# Designing a helical minibinder against a Halolactibacillus flagellar protein

The target is a flagellar protein from Halolactibacillus, or possibly one domain of it. The site spans a helix with exposed hydrophobic side chains, the loop leading into it, and a neighboring surface of strands and short helices rich in lysine.

Target sequence: MGIDINPLPKQAMLPSTRQIKEPLKPSQTFQSVLQQKKSVLTLTKHAQERMVERNIVLNQEKWQSIATQVEKAKQKGITDSLVLTNEAALVVSAKNQTVITMMDRQEASEKIFTNINGTIIID

The starting binder is a 74-residue, two-helix design: SLIERFLADGRAFQRRFFAEERATFGRMRADARRRNGRLVAEIREWERDFLGDHRDLFLEVEREYIAAVRAAEQ

In silico complex, binder last:
């Protein structure tokens, strides 16, 4: 597989490693273990396919900004967010830190988004 | 056992998770139906991959916990 000119967004899918990974303890609950694994913004298979299909390129700094703002939105109780960048619009489950789908800005301008309780603009 | 308790609690969480997320995607589809049949099909694809990816994640959490407990037992 050759490297194309559009960097893949997998940079935002790097494993969650906010701290040194610690061994799981028998006292941990399912939710606590899940939380350890879900601390980084990830893309669904669908979102990854759309990014390739639409030739959407977001550099690492932009992915980091998106991840940071999605986390802030989650802390404020936002569950589903529309993220707008110059390159793309992303539908994100902030609650689950997961990019559901992605589209270019022209496609986004023709859609009406519902069940969104937050909007994040990244320049 | 520790494993049985972990799995029972996790599966209760998973039942709630899937019920809530299916309802969310269902509302998205209901609203889309009045506007664009193609969008309904798109939201079904969004849902399939979202729920499938989370199902895989939950299985991974279970496997890692079981492995950790068994390693501690030798």
């Amino acid at each position: 597989m050759g490297i194309d000119i559009n960097p893949l967004p997998k940079q935002a899918m790097l494993p969650s490693t906010r701290q040194i990974k610690e061994p799981l303890k028998p006292s941990q609950t399912f939710q606590s273990v899940l939380q350890q694994k879900k601390s980084v913004l990830t893309l669904t298979k669908h979102a990854q396919e759309r990014m390739v299909e639409r030739n959407i390129v977001l550099n690492q700094e932009k992915w980091q900004s998106i991840a940071t703002q999605v986390e802030k939105a989650k802390q404020k109780g936002i569950t589903d967010s529309l993220v707008l960048t110059n390159e793309a619009a992303l539908v994100v489950s902030a609650k689950n830190q997961t990019v559901i789908t992605m589209m270019d800005r022209q496609e986004a301008s023709e859609k009406i988004f519902t069940n969104i309780n937050g909007t994040i603009i990244i320049d | 056992s520790l494993i049985e308790r972990f799995l029972a609690d996790g599966r209760a969480f998973q039942r709630r998770f899937f019920a809530e997320e299916r309802a969310t995607f269902g509302r998205m589809r209901a609203d889309a139906r009045r506007r664009n049949g193609r969008l309904v099909a798109e939201i079904r694809e969004w849902e399939r991959d979202f729920l499938g990816d989370h199902r895989d994640l939950f299985l991974e959490v279970e496997r890692e916990y079981i492995a950790a407990v068994r390693a501690a037992e030798q």

All structures and binding changes here come from computer predictions, with nothing measured at the bench.

In the starting model, binder Phe6, Phe13, Phe58 and Val61 gather around target Phe30 and its neighbors Val33 and Leu34. Farther along, binder Trp46 and Phe50 cover target Ile100, while several acidic binder residues pair with target lysines. Each step is made on, and compared with, the best sequence so far, which I call the working design.

## Step 1: Phe58Met

Phe58Met appears to impair predicted binding to the target. Binder Phe58, on helix 2, rests against target Phe30 and Leu34, and methionine reaches the same residues. The likely difference is the quality of the fit: a flexible chain offers less flat surface than a ring and costs more to hold still. The working design keeps Phe58.

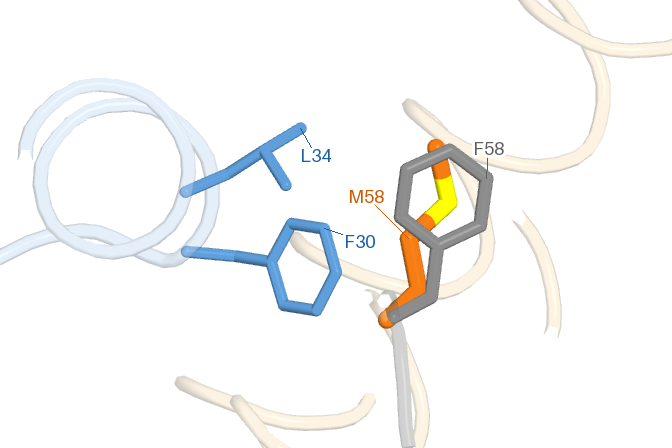
Phe58Met beside target Phe30 and Leu34, with the old side chain in gray, the new one in orange and target residues in blue. Only one of the repeated predictions is pictured each time, with dashes for its possible hydrogen bonds; the discussion ignores those that don't recur across predictions.

## Step 2: Phe58Trp

Following Phe58Trp, the binder is predicted to bind much more weakly. The variant cannot be placed reliably on the target, so there are no new contacts to read. Tryptophan is aromatic too, but may be too bulky for the space beside target Phe30 and Leu34. With the methionine result, this suggests that shape matters as well as hydrophobicity. Phe58 stays.

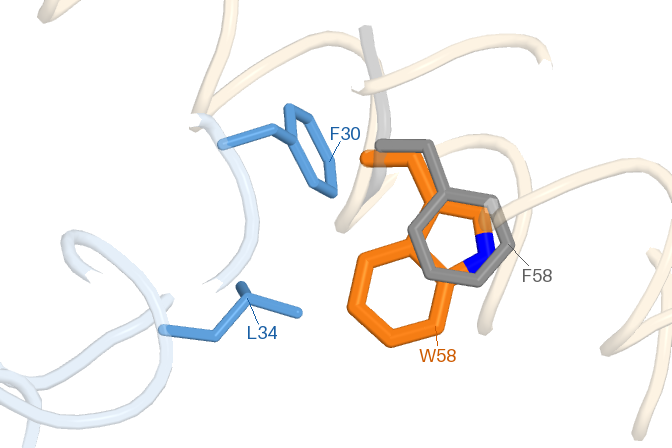
Phe58Trp with target Phe30 and Leu34.

## Step 3: Glu21Arg

Once Glu21Arg is in the sequence, computed affinity falls sharply. Binder Glu21, on helix 1, hydrogen bonds to target Asn96, next to target Lys95. With arginine, the position of the binder becomes uncertain. Plausibly, the substitution both removes a hydrogen bond acceptor and brings positive charge near the lysine. Glu21 is retained.

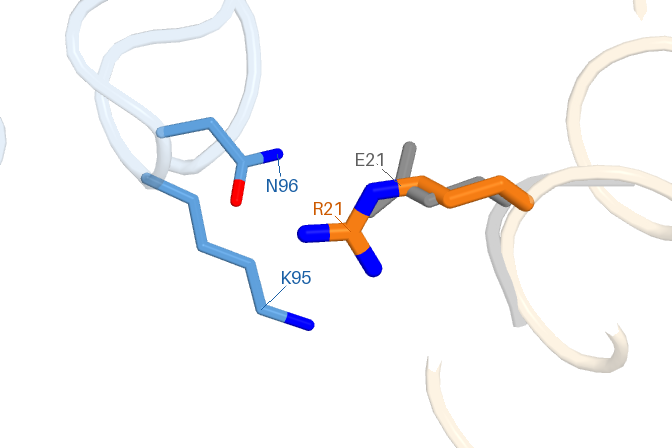
Glu21Arg near target Lys95 and Asn96, with the variant overlaid on the earlier design's pose.

## Step 4: Gln14Leu

Gln14Leu appears to weaken binding in the model. Binder Gln14, on helix 1, lies against target Phe30, and so does the leucine that replaces it. A hydrophobic side chain might seem the natural partner for that ring, and the contacts don't explain why it does worse. The working design keeps Gln14.

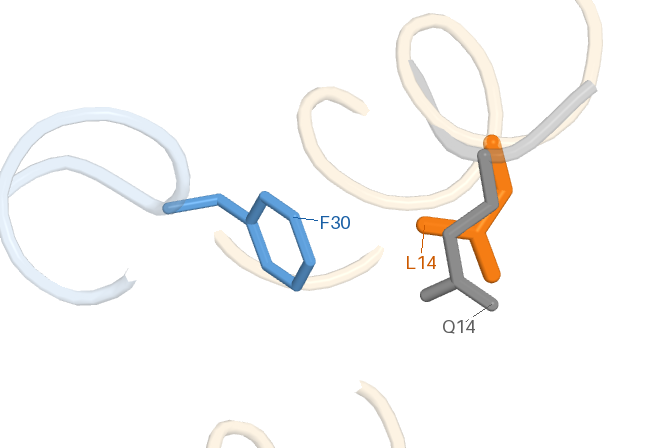
Gln14Leu next to target Phe30.

## Step 5: Glu45Met

With Glu45Met, the binder is expected to hold the target more strongly. Binder Glu45, on helix 2, only grazes target His46, and methionine has no consistent partner on the target, so direct contacts don't account for the gain. Methionine favors helices, and dropping a charge from this acidic stretch of the binder could help, but both ideas are conjecture. Met45 joins the working design.

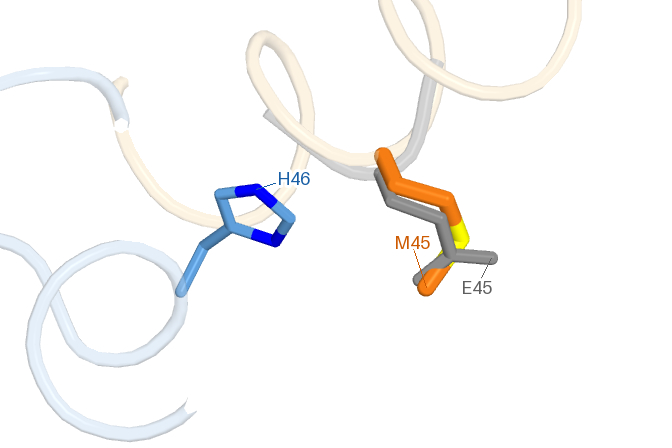
Glu45Met in the vicinity of target His46.

## Step 6: Phe58Leu and Val61Leu

Once Phe58Leu and Val61Leu are both present, predicted affinity is far lower. These helix 2 neighbors share target Phe30 and Leu34, and binder Val61 also touches target Val33 and Lys37. The variant yields no dependable bound structure. Shrinking one side chain while enlarging the other may spoil a close fit, although the loss can't be assigned to either alone. Neither is kept.

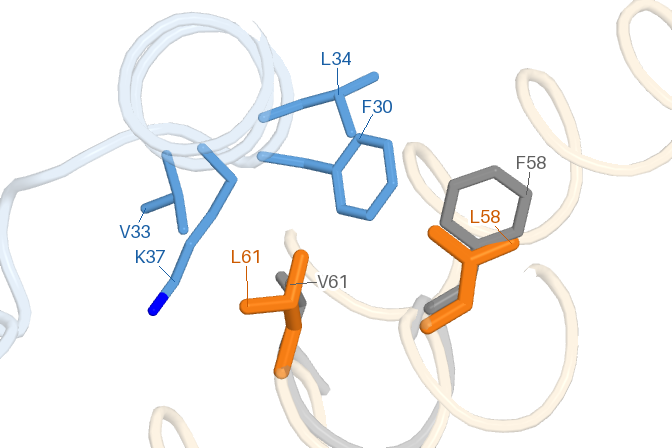
Phe58Leu and Val61Leu with target Phe30, Val33, Leu34 and Lys37.

## Step 7: Phe6Met

Phe6Met appears to do serious damage to modelled binding. Binder Phe6, early in helix 1, covers target Thr29, Phe30 and Val33. With methionine there, the model no longer settles on a binding arrangement. A rigid ring probably holds this end of the hydrophobic cluster together in a way a flexible chain cannot. Phe6 stays.

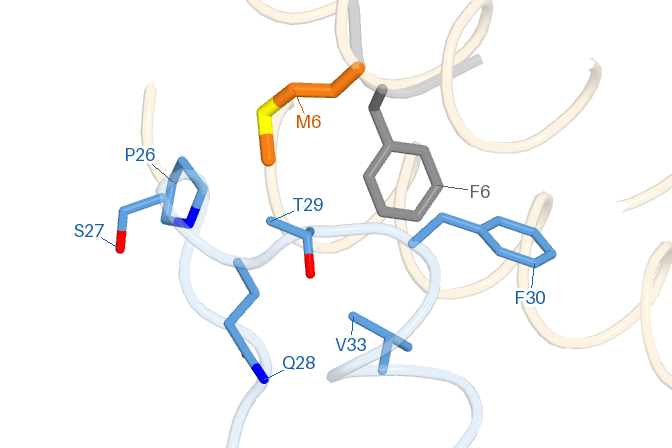
Phe6Met overlaid on the earlier design's pose, with target Pro26 through Phe30 and Val33.

## Step 8: His54Tyr

Following His54Tyr, the binder is predicted to bind more strongly. Binder His54, on helix 2, simply leans on target Thr98. Tyrosine lies against both Thr98 and Lys38 of the target, hydrogen bonds to each, and also bonds to the backbone of target Asn96. Its longer ring and hydroxyl seem to bridge the target's helix and the neighboring strand, outweighing a hydrogen bond lost between binder Asp49 and the backbone of target His46. Tyr54 is carried forward alongside Met45.

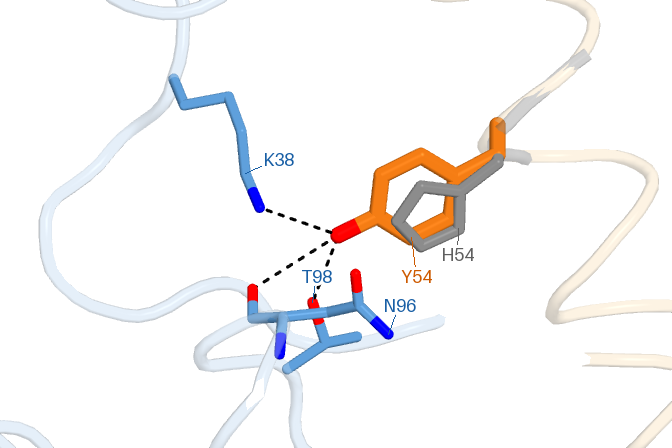
His54Tyr among target Lys38, Asn96 and Thr98.

## Step 9: Tyr54Gln

Once Tyr54Gln is introduced, expected affinity drops steeply. Glutamine only brushes target Lys38 and Thr98, and the hydrogen bonds tyrosine made are gone. A new contact between binder Leu2 and target Pro26 doesn't compensate. Taking histidine, tyrosine and glutamine together, polarity alone seems insufficient: the position appears to need a ring long enough to deliver its polar group. Tyr54 remains.

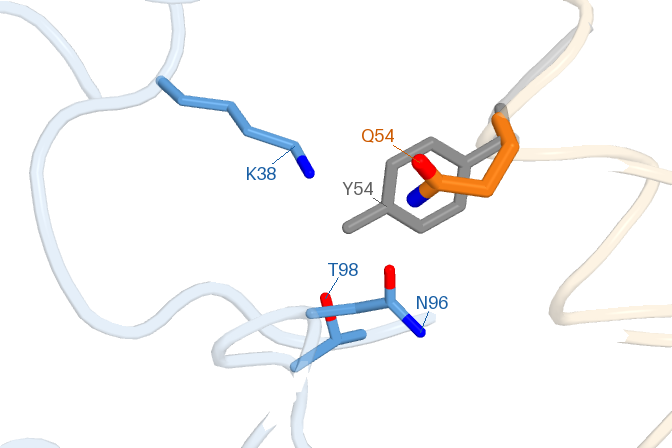
Tyr54Gln with target Lys38, Asn96 and Thr98.

## Step 10: Phe13Tyr

Phe13Tyr appears to have little effect on predicted binding. Either ring at this helix 1 position sits against target Phe30, Gln31 and Leu34, so the hydroxyl seems to be accommodated without finding a partner. Binder Asp9 picks up a hydrogen bond to the backbone of target Phe30, with no net benefit. The working design keeps Phe13.

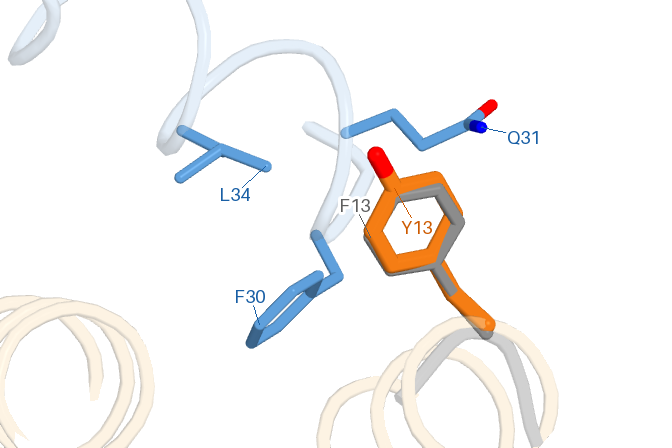
Phe13Tyr against target Phe30, Gln31 and Leu34.

## Step 11: Gly10Pro

After Gly10Pro, the binder is computed to bind far more weakly. Binder Gly10 makes only glancing contact with target Phe30, and the proline variant has no trustworthy placement. Proline lacks the backbone NH that a helix needs, so it probably distorts helix 1 between binder Phe6 and Phe13. Gly10 is retained.

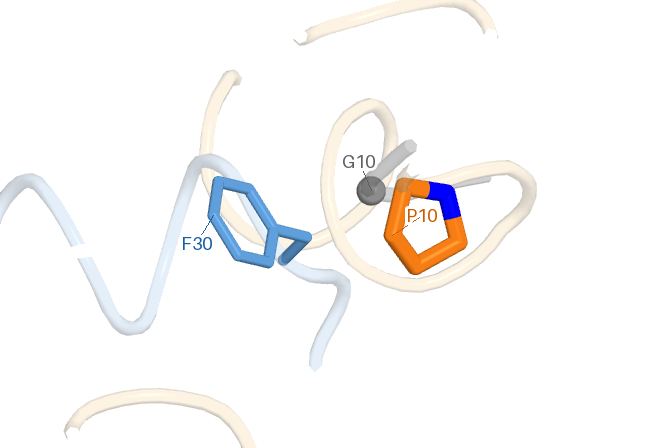
Gly10Pro near target Phe30, with the variant superimposed on the earlier design's pose.

## Step 12: Arg27Lys

Once Arg27Lys is in place, predicted affinity is essentially unchanged. Binder Arg27, on helix 1, hydrogen bonded to target Asn115 at the start, but in the working design it hardly reaches that residue, and lysine does no more. Elsewhere, binder Asp53 loses its packing against target Lys45 and binder Asp56 loses its salt bridge to it, at no evident cost. Arg27 stays.

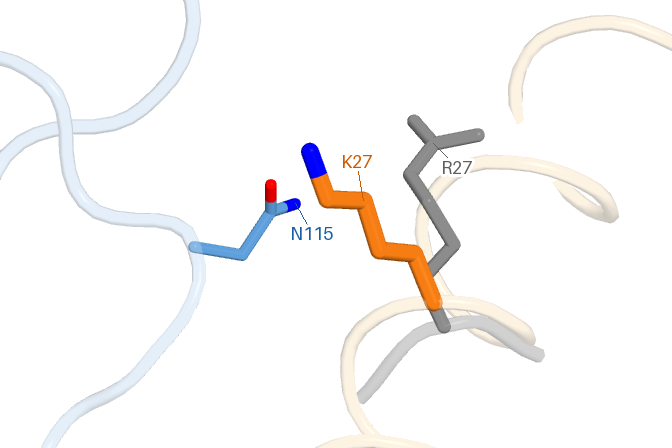
Arg27Lys beside target Asn115.

## Step 13: Glu64Lys

Glu64Lys appears to reduce modelled binding greatly. Binder Glu64, on helix 2, lies along target Lys37 and forms a salt bridge with it. Lysine puts a positive charge beside Lys37 instead, and binder Glu60 also loses its packing against that residue. Repulsion is the likely cause, though a charge reversal can't separate that from loss of the bridge. Glu64 is kept.

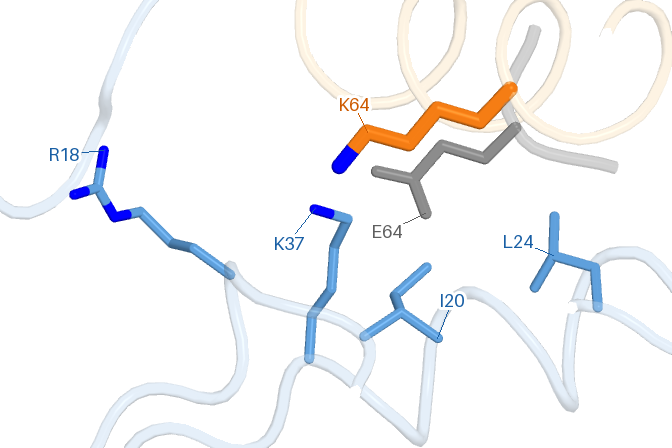
Glu64Lys with target Arg18, Ile20, Leu24 and Lys37.

## Step 14: Glu64Tyr

Following Glu64Tyr, the binder is expected to bind about as strongly as before. Tyrosine gives up the salt bridge but lies against target Leu24, Val33 and Lys37. Contact with target Pro26 passes from binder Tyr65's ring to binder Leu2, and binder Leu57 slips away from target Lys37. The bridge thus seems replaceable by packing, which supports repulsion as the problem with lysine. With no gain, Glu64 remains.

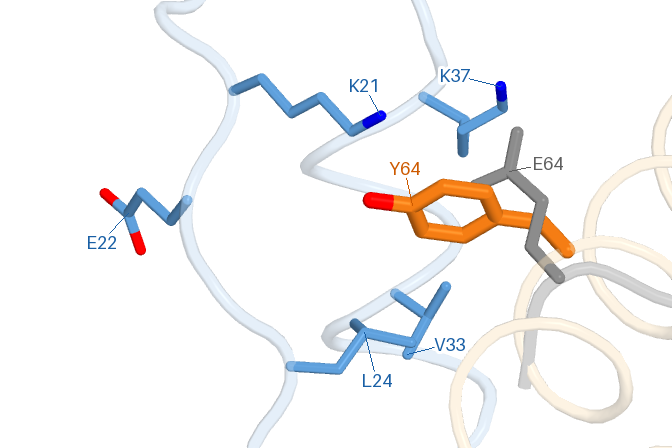
Glu64Tyr with target Lys21, Glu22, Leu24, Val33 and Lys37.

## Step 15: Asp56Glu

With Asp56Glu in the sequence, computed affinity stays about the same. Binder Asp56, on helix 2, forms a salt bridge with target Lys45, whereas the longer glutamate only skims it. As in step 12, this bridge disappears without a penalty, suggesting that it contributes little. The working design keeps Asp56.

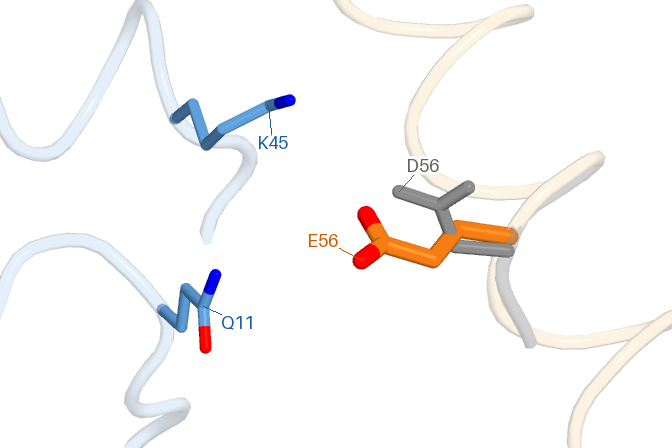
Asp56Glu near target Gln11 and Lys45.

## Step 16: Leu2Tyr and Leu39Met

Together, Leu2Tyr and Leu39Met appear to improve predicted binding. At the start of helix 1, binder Leu2 scarcely meets target Pro26, while tyrosine rests on both Pro26 and Ser27. Aromatic rings often pair well with proline. On helix 2, binder Leu39 has no regular target partner, while methionine lies against target Lys111.

Other contacts shift too. Binder Asp9 hydrogen bonds to the backbone of target Phe30, binder Glu62 touches that same residue, and binder Glu42 gains a salt bridge to target Arg50. Binder Asp53's packing and Asp56's salt bridge with target Lys45 are lost. Extending the interface at both ends may explain the gain, but neither substitution can be credited individually. Both are kept.

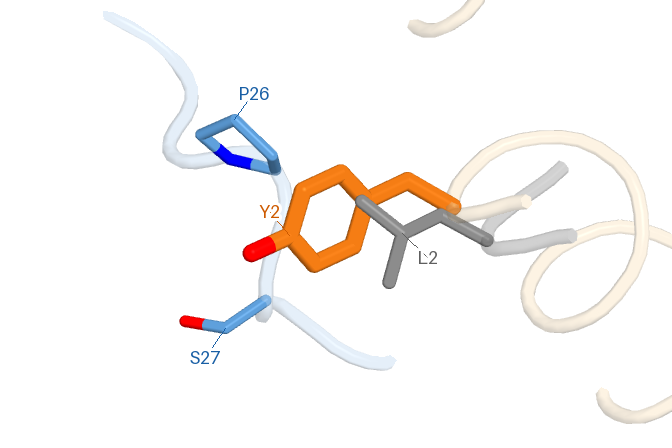
Leu2Tyr against target Pro26 and Ser27.

## The resulting design

The best design overall carries Leu2Tyr, Leu39Met, Glu45Met and His54Tyr. It is predicted to bind far better than the starting binder, and its interface is modelled with confidence.

Final sequence: SYIERFLADGRAFQRRFFAEERATFGRMRADARRRNGRMVAEIRMWERDFLGDYRDLFLEVEREYIAAVRAAEQ

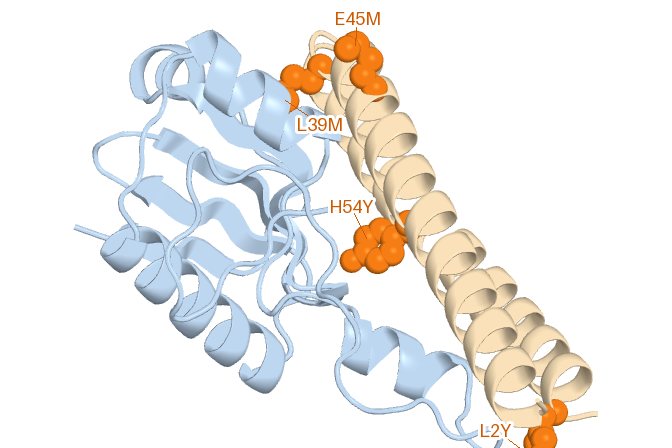
The whole final complex, with the target in pale blue, the binder in pale orange and side chains that differ from the start as orange spheres.

## What this target wants from a binder

The predictions favor a closely fitted, largely aromatic cluster around target Phe30, Val33 and Leu34. That means phenylalanine at binder positions 6 and 58 and phenylalanine or tyrosine at 13, supported by Gln14 and Val61, although Val61 was never varied alone. Binder position 54 does best with tyrosine, linking target Lys38 and Thr98. Binder Trp46 and Phe50 cover the surface around target Ile100 in both the starting and final models, but were not tested.

Near target Lys95 and Asn96, the models prefer glutamate to arginine at binder position 21. Beside target Lys37, binder position 64 accepts glutamate or tyrosine. The conservative swaps at binder positions 27 and 56 matter little. At the margins, the predictions favor Tyr2 and Met39 as a pair, and Met45 for reasons the contacts leave open.

The things to avoid, by these predictions, are positive charge facing target Lys37 or Lys95, proline within helix 1, glutamine at binder position 54, and the assumption that any hydrophobic side chain will suit target Phe30.